Engineer: The target is ribosome-binding factor A from Verrucomicrobiota, with this sequence: MQSLRHQRVRELIKRESGDLLRSHLPLESFGLVSVHEVFVSGDLKHAKVLLGHVGKVEQRSKAEGYLQQHRGTLQQEMSHRVQLKYSPLVRFTFDDSIAMGNNVLDIIEEIEQSGDLET

The starting minibinder is: SQERALERFIAATVAEVNRLLQQGKDEEAKQYGEDSIREMERRYKSPRMQRKIRILRKILRRLL

Modelled complex:
Amino acid sequence: MQSLRHQRVRELIKRESGDLLRSHLPLESFGLVSVHEVFVSGDLKHAKVLLGHVGKVEQRSKAEGYLQQHRGTLQQEMSHRVQLKYSPLVRFTFDDSIAMGNNVLDIIEEIEQSGDLET
Amino acid sequence: SQERALERFIAATVAEVNRLLQQGKDEEAKQYGEDSIREMERRYKSPRMQRKIRILRKILRRLL
Repeated sequence: MQSLRHQRVRELIKRESGDLLRSHLPLESFGLVSVHEVFVSGDLKHAKVLLGHVGKVEQRSKAEGYLQQHRGTLQQEMSHRVQLKYSPLVRFTFDDSIAMGNNVLDIIEEIEQSGDLET
Repeated sequence: SQERALERFIAATVAEVNRLLQQGKDEEAKQYGEDSIREMERRYKSPRMQRKIRILRKILRRLL
């Protein structure tokens, strides 16, 4: 069982990484990138962000390349967004082991609550 | 409930679209998505459900 603090850090990283990646990876160019799950180490110094993807083969390759090429920039922005006493090291990894359809429901819910596509 | 049924339909549609895309069948993925959206719009009439379908349509149009 993870502590309440650990759970709050995990959920913060999940939200902020989802927002960050959507801003960096426009759907038209990279396909749909979503956050499946976040694992945060016990000491809160490391986070692994598992990503899902829906898109064409070339869009997937482009998204993977972007994450590798911009690793440092993404880390800096995550550190700015996640204002903890420590700035955890964040790693983004695509995980194709789970069906992607459920992640799109989370994205639809998010858009529905924000109204972004309605306006 | 009907809303849960719509959610399952959305999840299945996206999974199949992605399967077709991963096979390089881009035009089939596009057609499958369009056909699925039309069926969702026919079956699920509440304003809330129609809003979710509209959001999915916009996502798929930008993706495909």

Analyst: All structures and binding changes here are computed predictions, not lab measurements.

Engineer: Binder Q22, in helix 1, only grazes target V57. What is your verdict on Q to K at position 22?

Analyst: Favourable; predicted binding goes up, and K22 is carried forward. The lysine hydrogen-bonds to target H53 and the G55 backbone, and rests against G55 and V57. Its long reach and terminal amine probably let it anchor this loop.

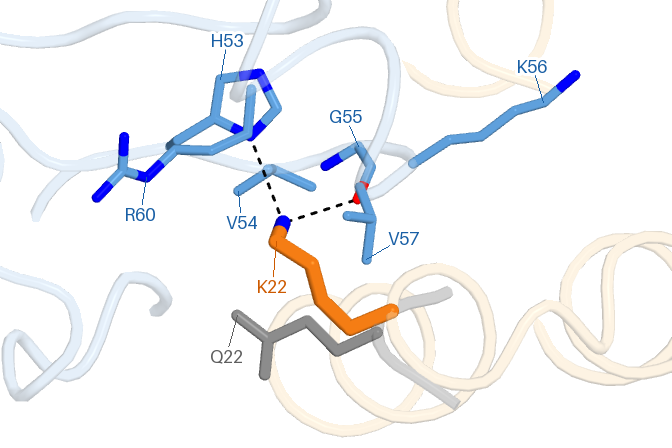
Q to K at position 22, with the old side chain gray, the new one orange, and target residues including H53, G55 and V57 blue. Dashes in these pictures mark polar contacts in a single prediction; the description keeps to bonds found in a majority of the models.

Engineer: Binder I10, in helix 1, sits against target L105 and I108. Does I to M at position 10 strengthen the hold?

Analyst: No, predicted binding stays roughly where it was, so I10 remains. Methionine keeps target L105 but loses I108, while binder A11 picks up target N102. These small changes may offset each other.

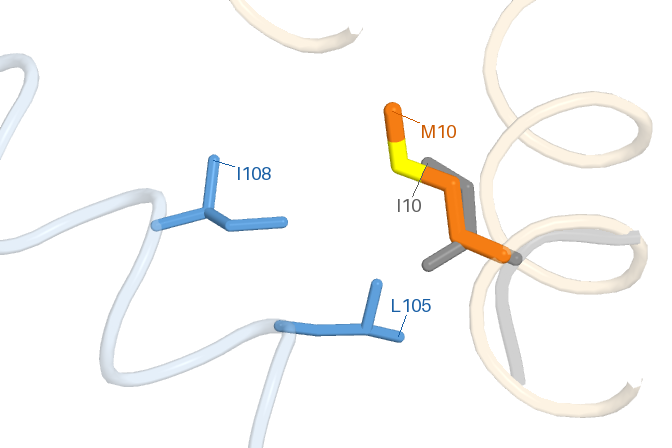
I to M at position 10, beside target L105 and I108.

Engineer: Binder K58, in helix 3, touches target L117. Is my colleague right that K to R at position 58 binds more poorly than the best design so far?

Analyst: No, modelled binding is comparable, and K58 stays. Arginine touches the same leucine, suggesting that either long, positive side chain serves here.

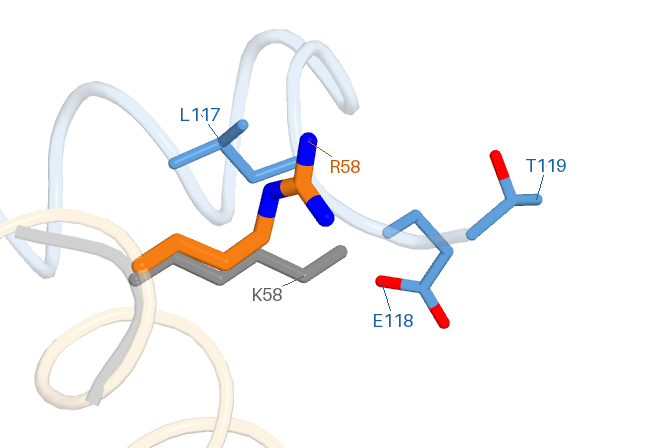
K to R at position 58, near target L117, E118 and T119.

Engineer: Binder R62, in helix 3, lies against target L27 and E28 and forms a salt bridge with E28. Is the variant with R to N at position 62 tighter or looser than the best design so far?

Analyst: Looser, by prediction, so R62 stays. Asparagine still meets target L27 but loses E28, probably because it lacks both the length and the charge to pair with the glutamate.

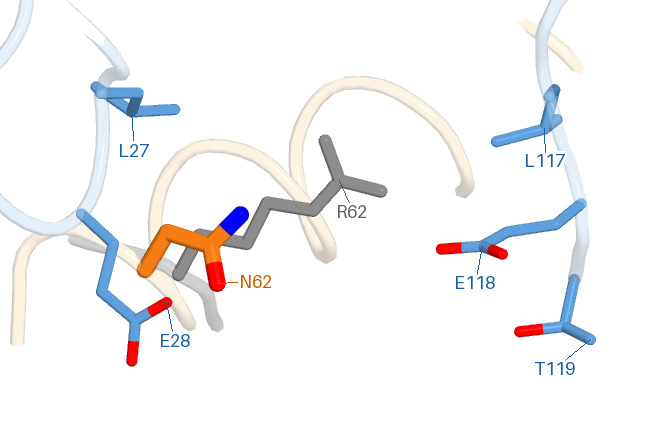
R to N at position 62, with target residues including L27 and E28.

Engineer: Binder K22 hydrogen-bonds to target H53 and G55 and touches V57. Does K to E at position 22 compromise recognition?

Analyst: Yes, predicted recognition is severely compromised, and K22 is kept. Glutamate only brushes target V57. Binder N18 also loses its hydrogen bonds to the target's H53 and G55 backbone, and binder V14 loses target V54. A carboxylate cannot donate hydrogen bonds as lysine does, which may unsettle the whole patch.

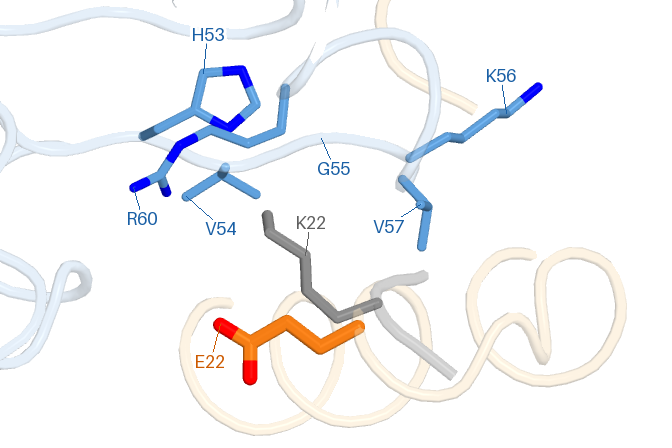
K to E at position 22, near target H53, V54, G55 and V57.

Engineer: Binder L56, in helix 3, contacts target I108. How would you judge L to F at position 56?

Analyst: Favourable; computed binding goes up, and F56 joins the best design so far. The ring reaches target V104 as well as I108, probably covering this hydrophobic helix face more fully. Meanwhile, binder V14 trades target V54 for M100, and binder R51 loses a salt bridge with target E112.

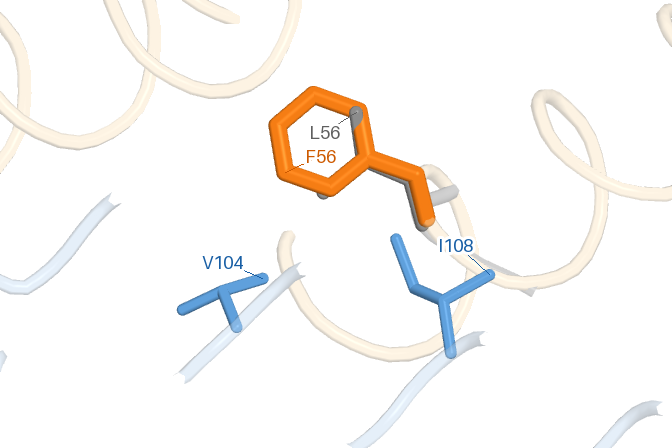
L to F at position 56, beside target V104 and I108.

Engineer: Binder R62 touches target L27 and pairs with E28. Does R to K at position 62 strengthen the grip?

Analyst: No, predicted binding is about level, so R62 remains. Lysine keeps those contacts and adds a salt bridge to target E118, with no evident benefit. Given the asparagine result, what seems to matter is a positive side chain long enough to reach target E28.

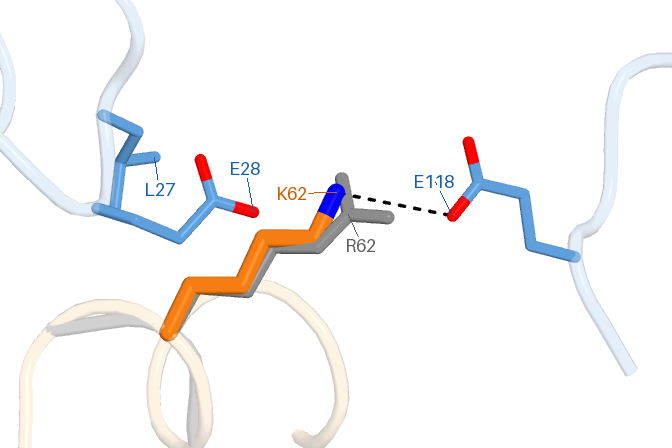
R to K at position 62, with target L27, E28 and E118.

Engineer: Binder E7, in helix 1, leans on target L105. Does E to N at position 7 bind more poorly, as my colleague thinks?

Analyst: No, binding is predicted to be comparable, and E7 stays. Asparagine still touches target L105, though binder K52 loses contact with target E112. The negative charge at position 7 appears dispensable.

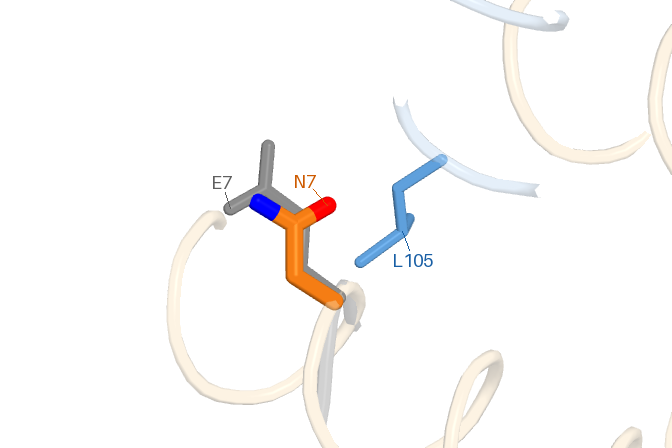
E to N at position 7, beside target L105.

Engineer: Binder K52, in helix 3, rests on target I108 and E112. Does K to R at position 52 make a tighter or a looser binder?

Analyst: Tighter in the model, and R52 is carried forward. Arginine keeps both contacts and forms a salt bridge with target E112, which binder R48 now also touches and pairs with. The broad guanidinium group probably meets this carboxylate at a better angle than lysine's amine can.

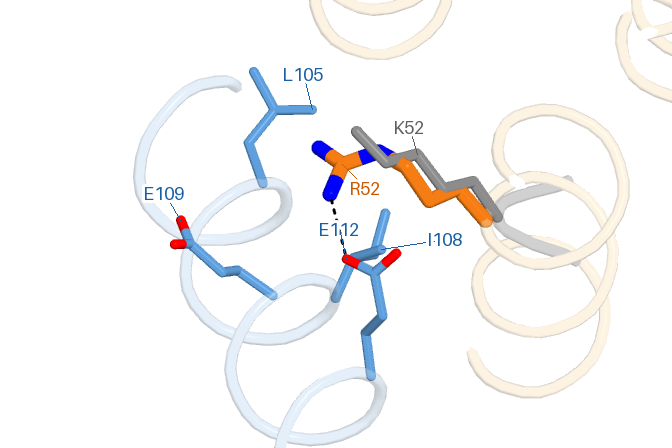
K to R at position 52, near target L105, I108, E109 and E112.

Engineer: Binder L63, at the end of helix 3, nestles against target L27, G31 and V54. Does L to F at position 63 compromise recognition?

Analyst: No, predicted recognition is essentially unaffected; L63 stays. The ring adds target G55, and binder I59 gains target I107 and I111. However, binder K22 no longer rests on target G55 and V57, and binder D26 loses its salt bridge to target K56 and sits near the like-charged target E58. Gains and losses may cancel.

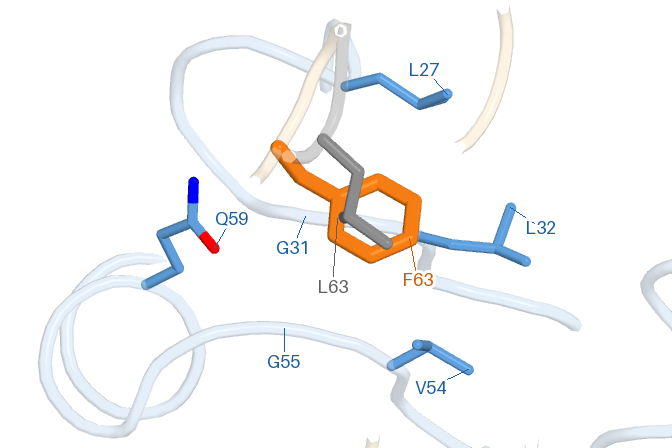
L to F at position 63, among target L27, G31, V54 and G55.

Engineer: Binder R54, in helix 3, has no lasting contact with the target. What verdict would you give R to M at position 54?

Analyst: Neutral; computed binding is flat, and R54 remains. Methionine reaches target L117, but that contact with a loop near the chain's end seems to add little.

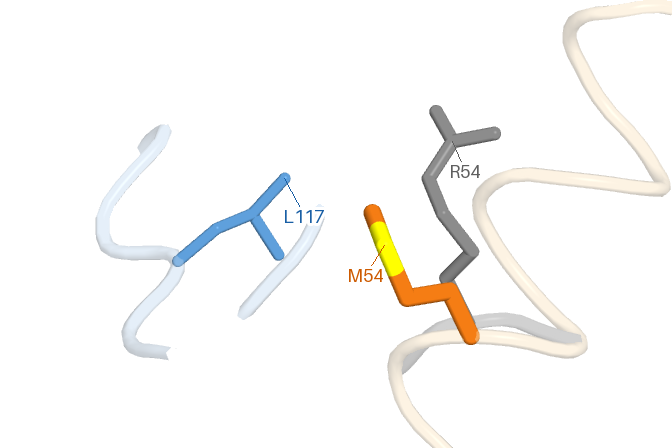
R to M at position 54, near target L117.

Engineer: Binder K22 bonds to target H53 and G55 and lies along V57. Does K to T at position 22 strengthen the hold?

Analyst: No, predicted binding gets weaker, so K22 stays. Threonine makes neither hydrogen bond and hardly reaches target V57. Binder N18 loses its bond to target G55, and binder D26 loses its salt bridge with target K56 while nearing target E58. Threonine is polar, but probably too short to stand in for lysine.

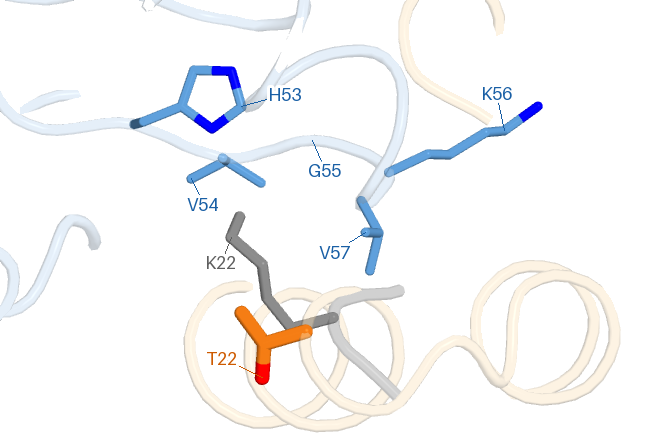
K to T at position 22, beside target H53 through V57.

Engineer: Binder L21, in helix 1, lies over target G55 and K56. My colleague expects poorer binding from L to I at position 21. Do you agree?

Analyst: Yes, predicted binding is far poorer, and L21 is kept. Isoleucine touches the same residues, although binder D26 no longer rests against target K56. The contacts do not explain so large a drop; branching close to the backbone may fit badly here.

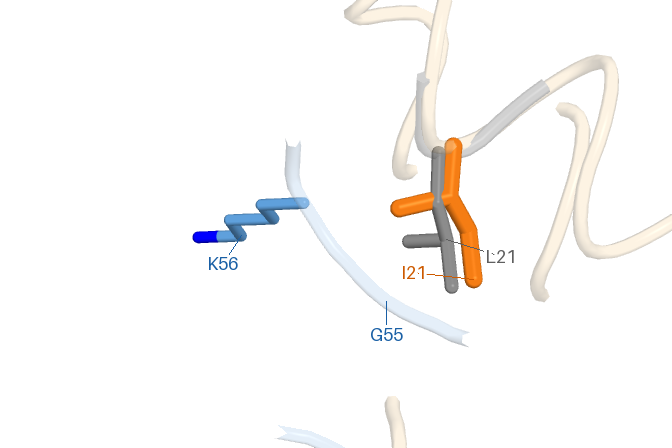
L to I at position 21, with target G55 and K56.

Engineer: Binder F56 covers target V104 and I108. Is the variant with F to S at position 56 tighter or looser than the best design so far?

Analyst: Much looser, by prediction, so F56 stays. Serine loses target V104 and only skims I108. Binder V14 shifts from target M100 back to V54, and binder D26 and R48 lose packing against target K56 and E112, respectively. The progression from serine to leucine to phenylalanine suggests that this site rewards hydrophobic bulk.

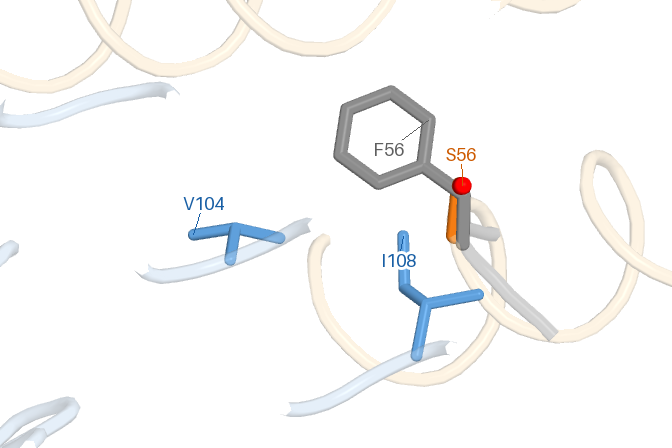
F to S at position 56, beside target V104 and I108.

Engineer: Binder V14, in helix 1, meets target M100, G101 and V104. Does V to L at position 14 compromise recognition?

Analyst: Yes, modelled recognition suffers, and V14 is retained. Leucine keeps target V104 and gains V54, but leaves M100 and G101. Binder R51 trades target L117 for further contact with E112, and binder D26 loses packing on target K56. The smaller valine probably sits better against the target helix at its glycine.

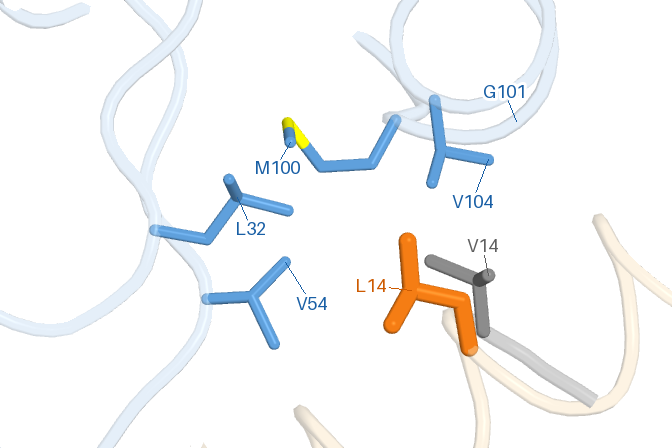
V to L at position 14, among target V54, M100, G101 and V104.

Engineer: Binder D26, in helix 2, touches target K56 and forms a salt bridge with it. What is your verdict on D to E at position 26?

Analyst: Neutral; predicted binding is flat, so D26 stays. Glutamate keeps both interactions, while binder R48 loses packing on target E112. The flexible target lysine can apparently accommodate either acid.

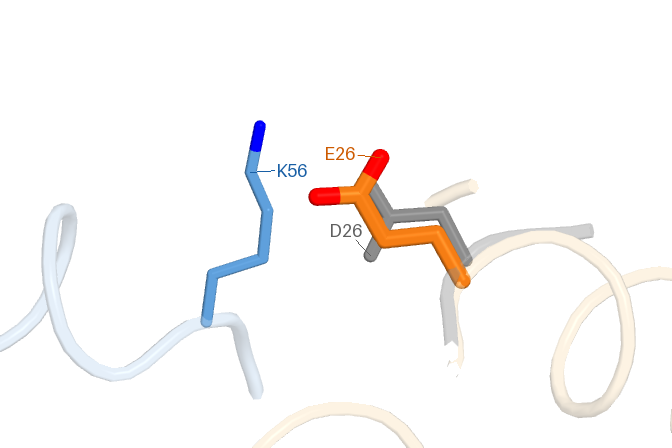
D to E at position 26, beside target K56.

Engineer: Binder L21 contacts target G55 and K56. Does L to K at position 21 strengthen binding?

Analyst: No, computed binding gets much weaker, and L21 remains. The lysine touches only target G55, and binder D26, R48 and R51 lose packing on target K56, E112 and L117, respectively. A positive charge beside target K56 may be unwelcome, but the isoleucine result suggests that leucine's shape matters too.

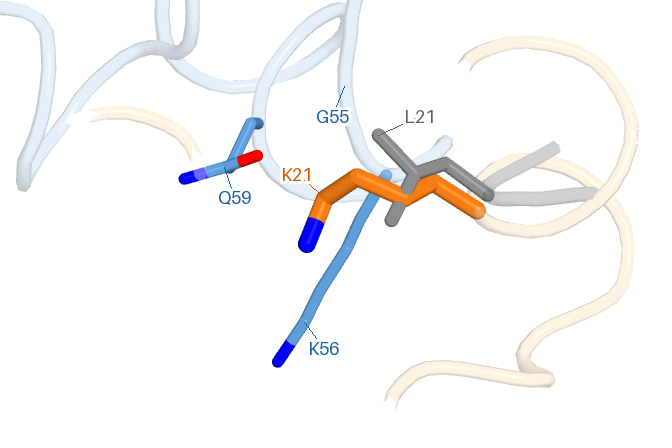
L to K at position 21, near target G55, K56 and Q59.

Engineer: Binder R51, in helix 3, forms a salt bridge with target E112 and touches L117. Is my colleague right that R to Y at position 51 binds more poorly?

Analyst: No, predicted binding is comparable, and R51 stays. Tyrosine lies against target E112 and L117 without the salt bridge, which may be expendable because binder R48 and R52 already pair with that glutamate.

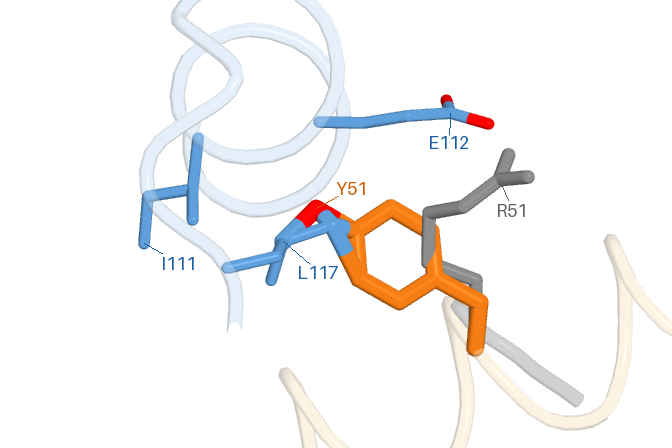
R to Y at position 51, with target I111, E112 and L117.

Engineer: Which design comes out best overall?

Analyst: The one combining Q to K at position 22, L to F at position 56 and K to R at position 52. It is predicted to bind far better than the start, with a confidently modelled interface. Its sequence is: SQERALERFIAATVAEVNRLLKQGKDEEAKQYGEDSIREMERRYKSPRMQRRIRIFRKILRRLL

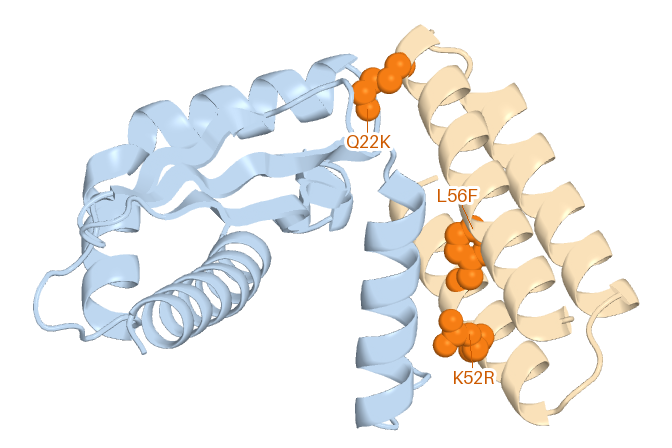
The final complex, with the target pale blue, the binder pale orange and the side chains that differ from the start as orange spheres.

Engineer: What does this target want from a binder?

Analyst: The predictions favour hydrophobic cover of the target helix from M100 to I111, using binder I10, A11 and I55, a compact valine at 14 and a large ring at 56. Along target H53 to V57, they favour leucine at binder position 21 and lysine at 22, alongside hydrogen bonds from binder N18 and either acid at 26. For the target's glutamates, they favour arginine at binder position 52, facing E112, and arginine or lysine at 62, facing E28.

Binder positions 7, 10, 51, 54, 58 and 63 tolerate the substitutions tried, without predicted gain. The predictions argue against glutamate or threonine at 22, isoleucine or lysine at 21, the larger leucine at 14, and short polar side chains at 56 or 62.